Substitutions in a minibinder against a Clostridiaceae ATP cone domain-containing protein

Target sequence, which may be one domain of the full protein: MKVIKRNGSIYELNVDKLKTSILNSASDINILLTQSDIKLIVNQVFHILNTIDKNNKSRITSTYELRGIIHYVLVKHGFKNVASSYMDIDFRK

Starting binder, 85 residues: SREFQELAKEVILTVTTIAPLPGVTSGEILDVAETLAEKFKKHPKVHKATLKVIKAVKKNSTGDKVDADALKKDVLQIFAEAEAQ

The site on this ATP cone domain-containing protein is mostly helical. In the starting model, binder helix 1 lies along target Tyr64, Arg67, Gly68, Ile69 and Tyr72, with its early part near Phe91 in a target loop. The binder loop that follows reaches target Ile48 and Ile52, and binder helix 2 meets target His71, Lys76 and Met87. All structures and binding outcomes here come from a prediction model, and none has been measured in an assay. Each step makes one substitution in the incumbent, the best binder so far, and is compared with it.

In step 1, Ile18Met is predicted to destabilize the complex severely. Binder Ile18, in helix 1, rests against target Tyr72, and with methionine the model finds no reliable bound arrangement. A longer, more flexible side chain may fit this spot less well than compact, branched isoleucine. The starting design remains the incumbent.

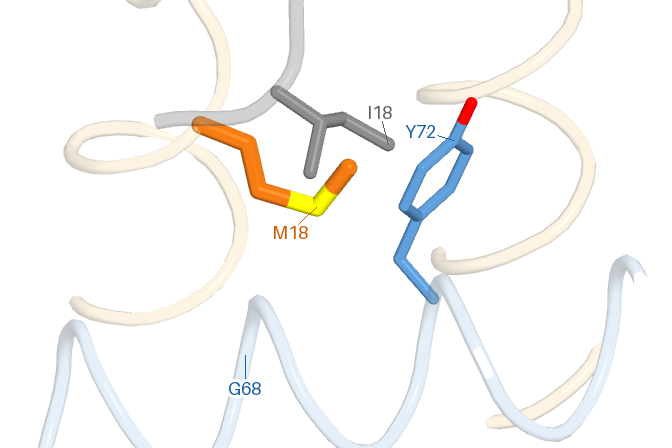
Ile18Met beside target Gly68 and Tyr72, with the old side chain in gray, the new one in orange and target residues in blue. These views use one predicted model apiece and draw its polar contacts as dashes; the text counts only contacts that most of the models share.

Step 2, Leu7Phe, leaves predicted affinity about the same and is not kept. Binder Leu7, in helix 1, touches target Phe91, whereas the phenylalanine makes no consistent contact with the target. Two nearby aromatic rings do not necessarily pair.

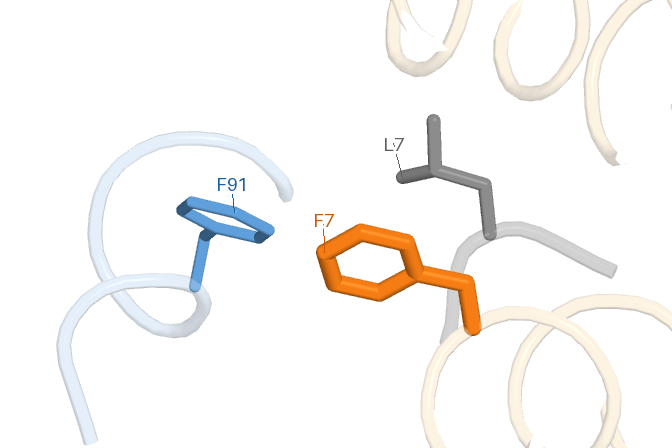
Leu7Phe shown with target Phe91.

Leu21Val, in step 3, ranks worse. From the binder loop, Leu21 reaches the hydrophobic pair of target Ile48 and Ile52; the valine variant cannot be placed with confidence. Valine is also nonpolar but one carbon shorter, so reach probably matters. Leucine stays.

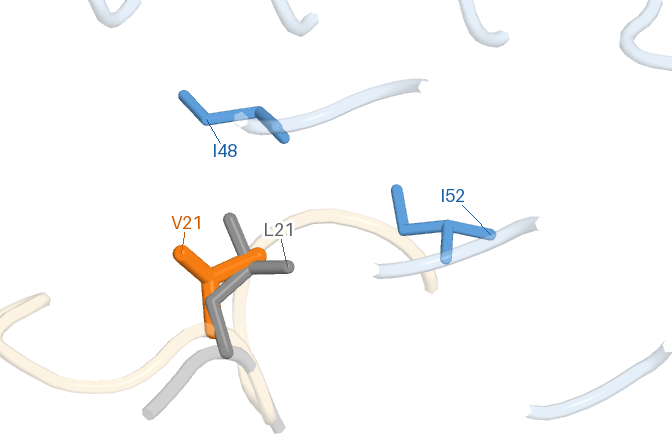
Leu21Val shown with target Ile48 and Ile52.

With Val32Asn in step 4, predicted affinity increases greatly. Binder Val32, in helix 2, simply leans on target His71. Asparagine hydrogen-bonds to that histidine and to the backbone of target Tyr72, while fitting against His71, Tyr72 and Val75. Its amide appears to find polar partners that valine cannot use, outweighing a lost contact between binder Leu36 and target Met87. This variant becomes the incumbent.

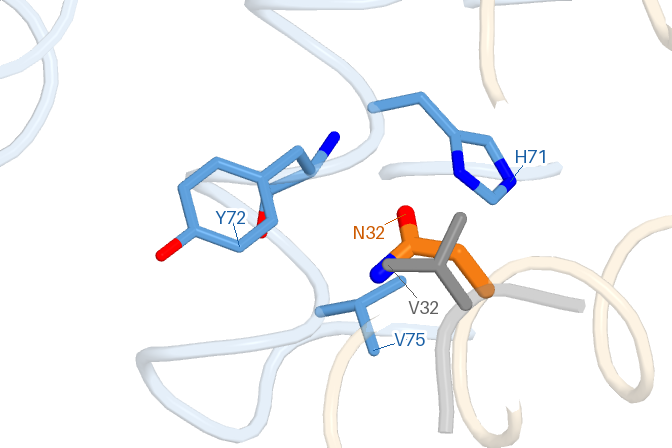
Val32Asn shown with target His71, Tyr72 and Val75.

Step 5, Leu7Met, ranks worse and is set aside. The leucine's contact with target Phe91 disappears, and methionine finds no stable replacement. Phenylalanine loses the same contact in step 2 without a clear cost, so that loss alone does not explain the result.

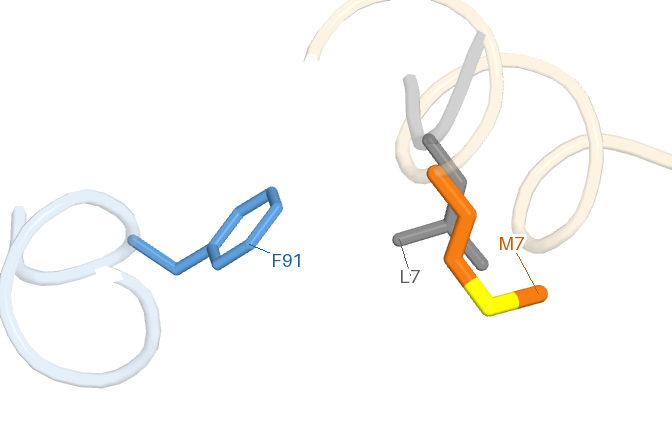
Leu7Met shown with target Phe91.

Predicted affinity decreases sharply with Ile18Phe in step 6. Where isoleucine sits against target Tyr72, the aromatic variant yields no trustworthy pose. Together with the methionine result, this suggests that binder position 18 needs a particular shape as well as hydrophobicity. Ile18 is retained.

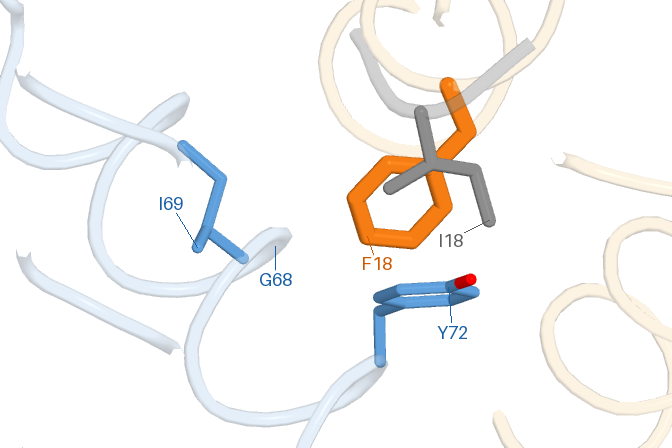
Ile18Phe shown with target Gly68, Ile69 and Tyr72.

In step 7, Leu36Glu ranks far worse and is dropped. Binder Leu36, in helix 2, lies against target His71 in the incumbent, and with glutamate the docking becomes uncertain. A likely reason is the cost of removing water from a carboxylate at a spot that suits a nonpolar side chain.

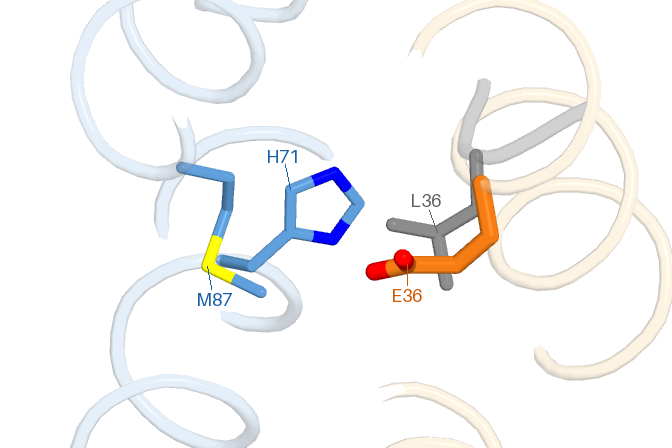
Leu36Glu shown with target His71 and Met87.

Step 8, Leu13Ala, is predicted to stabilize the complex. Both side chains contact target Tyr64 from binder helix 1, so the contacts do not account for the gain. Alanine favors helices, and its small size may let this one settle more comfortably against the target. The incumbent now carries Leu13Ala+Val32Asn.

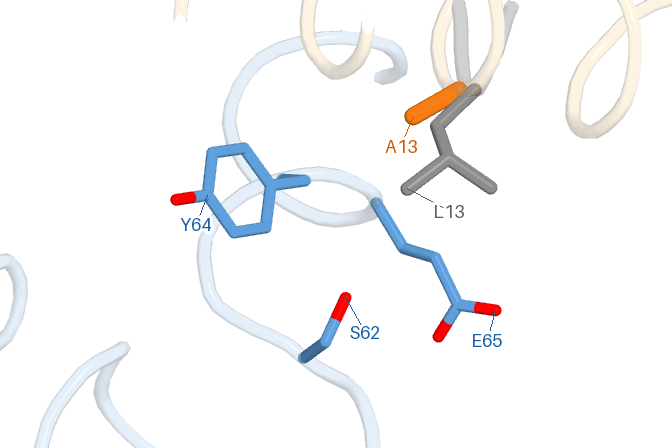
Leu13Ala shown with target Ser62, Tyr64 and Glu65.

Asn32Ile, in step 9, decreases predicted affinity. Isoleucine still touches target His71 and Tyr72 but gives up the hydrogen bonds and the contact with Val75. Elsewhere, binder Ala13 gains target Glu65 and binder Ile18 gains target Ile69, while binder Thr14 parts from His71. The added packing does not seem to replace the amide's polar interactions, and Asn32 stays.

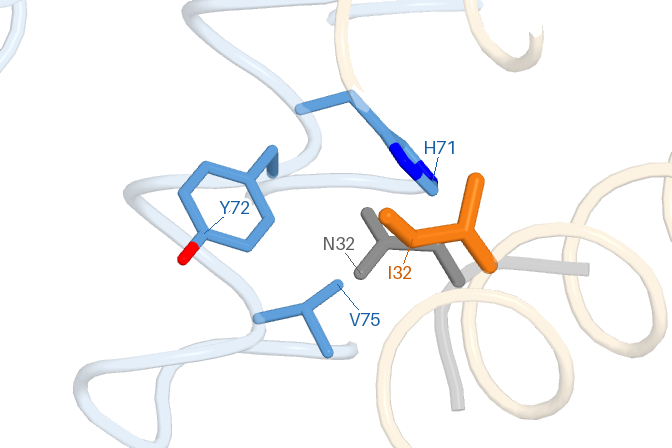
Asn32Ile shown with target His71, Tyr72 and Val75.

In step 10, Asn32Ala ranks worse and is not kept. Alanine only grazes target His71 and lacks the amide's hydrogen bonds. Binder Glu6 and Thr14 lose target Tyr64 and His71, respectively, while binder Thr17, Leu21 and Gly23 pick up target Glu65, Tyr72 and Lys76. Valine, isoleucine and alanine all trail asparagine, which points to hydrogen bonding more than size.

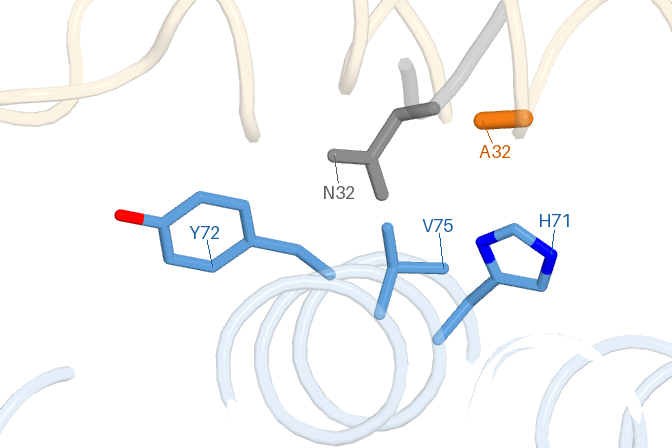
Asn32Ala shown with target His71, Tyr72 and Val75.

Step 11, Glu6Lys, makes little difference to predicted affinity. Binder Glu6, in helix 1, forms a salt bridge with target Arg6 and a hydrogen bond to target Tyr64. Lysine instead lies against Arg6 and Phe91 of the target, bringing two positive charges close. Changes elsewhere may compensate: binder Glu28 hydrogen-bonds to target Tyr72, and binder Lys39 leaves the vicinity of target Arg67 to pair with Asp88. The incumbent keeps Glu6.

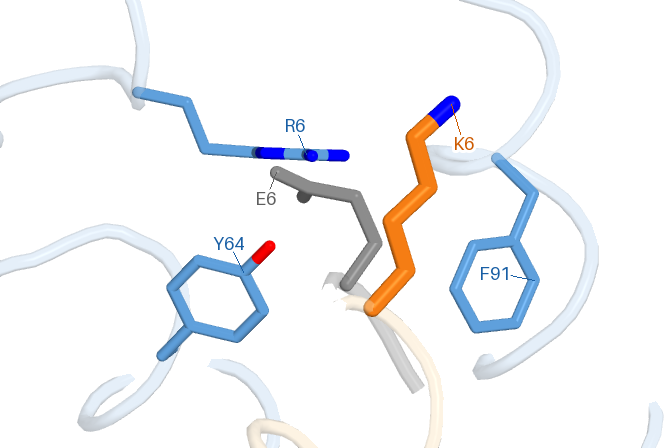
Glu6Lys shown with target Arg6, Tyr64 and Phe91.

Thr17Glu, in step 12, is predicted to destabilize the complex strongly. Binder Thr17, in helix 1, sits on target Ile69, and the glutamate variant has no dependable placement. A longer, charged side chain is probably a poor match for this hydrophobic partner. Threonine remains.

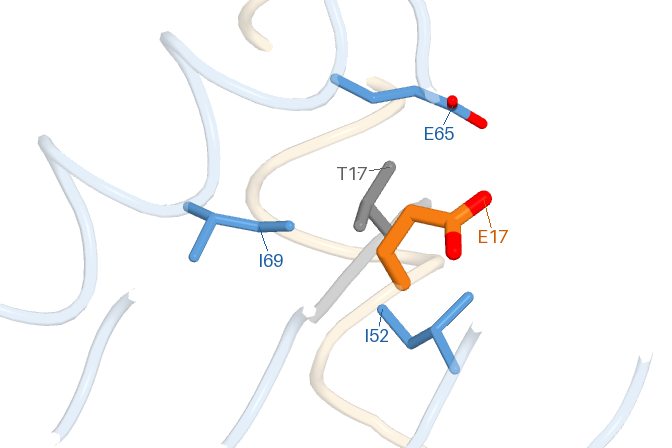
Thr17Glu shown with target Ile52, Glu65 and Ile69.

In step 13, Glu10Leu ranks far better. Binder Glu10, in helix 1, forms a salt bridge with target Arg67; leucine instead nestles among target Tyr64, Arg67, Met87 and Ile89. These residues, including the arginine's aliphatic stem, offer a nonpolar surface that seems to reward burial more than charge pairing. Binder Lys39 also trades its closeness to Arg67 for a salt bridge with target Asp88. Binder Ala13 and Leu36 gain target Glu65 and Met87, respectively, although binder Thr14 loses target His71. Leu10 joins the incumbent.

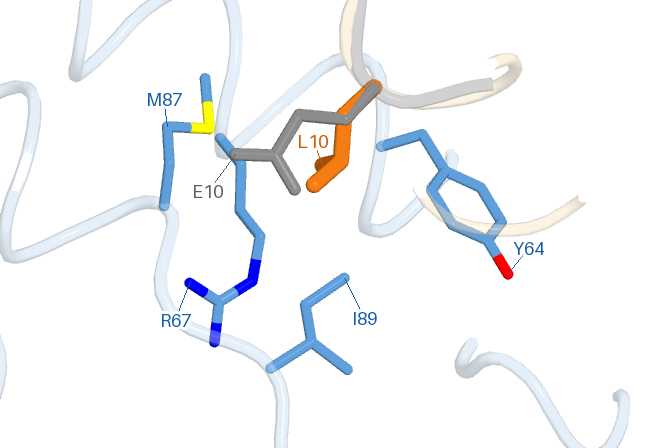
Glu10Leu shown with target Tyr64, Arg67, Met87 and Ile89.

Predicted affinity decreases with Lys39Asp in step 14. Binder Lys39, in helix 2, pairs with target Asp88, hydrogen-bonds to the backbone of target Ser84, and touches Ser84 and Met87. Aspartate hydrogen-bonds to target His71 and Ser84 but forfeits the salt bridge. Binder Phe40 now meets Met87, and binder Asn32 loses target Val75. The lysine's length and positive charge plausibly suit this region better, and it is retained.

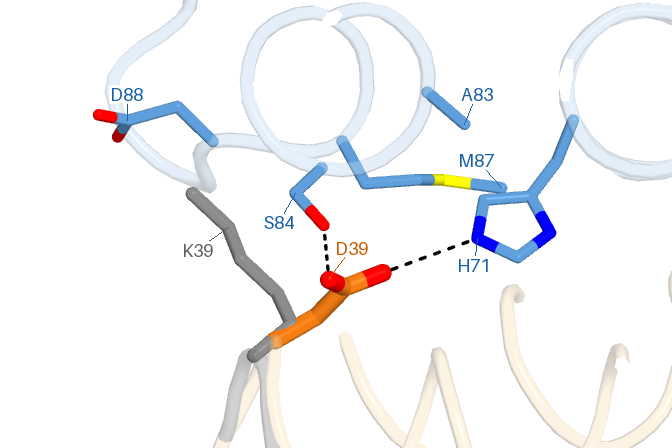
Lys39Asp shown with target His71, Ala83, Ser84, Met87 and Asp88.

Step 15, Glu3His, ranks about level with the incumbent and is not adopted. Either side chain, near the start of binder helix 1, contacts target Phe91, suggesting that this position tolerates different chemistries.

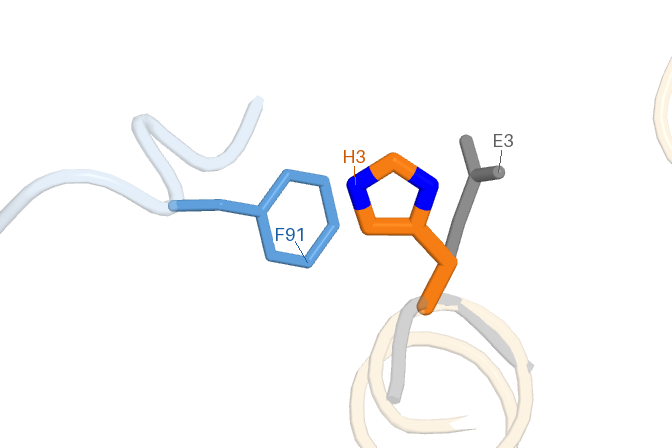
Glu3His shown with target Phe91.

In step 16, Thr14Glu is predicted to destabilize the complex. Binder Thr14, in helix 1, lies over target Gly68. Glutamate keeps that contact and adds packing and a hydrogen bond with target His71, while binder Asp31 gains a salt bridge to target Lys80. However, binder Val24 and Glu28 lose their packing against target Tyr72, as does binder Asn32 against His71. The larger side chain may win its own contacts at its neighbors' expense, and Thr14 stays.

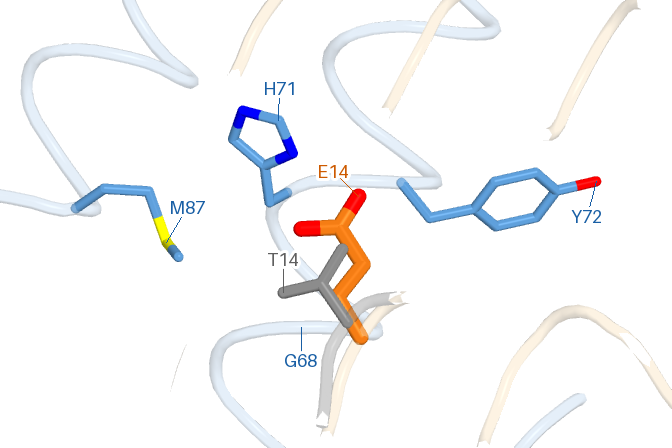
Thr14Glu shown with target Gly68, His71, Tyr72 and Met87.

The best design overall is the incumbent from step 13, Glu10Leu+Leu13Ala+Val32Asn. It ranks far better than the start, and its interface is predicted with confidence.

Final binder sequence: SREFQELAKLVIATVTTIAPLPGVTSGEILDNAETLAEKFKKHPKVHKATLKVIKAVKKNSTGDKVDADALKKDVLQIFAEAEAQ

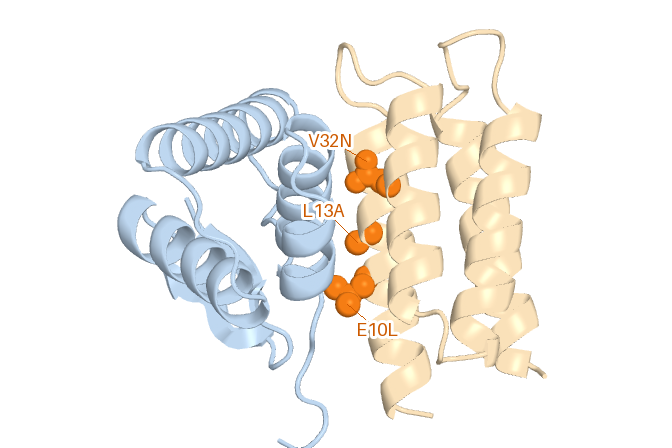
The whole final complex, with the target in pale blue, the binder in pale orange and the side chains that differ from the start as orange spheres.

The predictions favor a binder that combines fitted nonpolar packing with a few well-placed polar groups. The largest predicted gains come from leucine at binder position 10, against target Tyr64, Arg67, Met87 and Ile89, and asparagine at position 32, hydrogen-bonded to target His71 and the Tyr72 backbone. Alanine is preferred to leucine at position 13. The models also favor keeping binder Ile18 on target Tyr72, Leu21 on target Ile48 and Ile52, Leu36 on target His71 and Met87, and Lys39 paired with target Asp88, along with compact threonines at positions 14 and 17.

The predictions disfavor acidic residues at binder positions 14, 17, 36 and 39, methionine or phenylalanine at 18, a shorter side chain at 21, and nonpolar replacements at 32. Positions 3 and 6 tolerate the substitutions tried, while position 7 accepts phenylalanine but fares worse with methionine.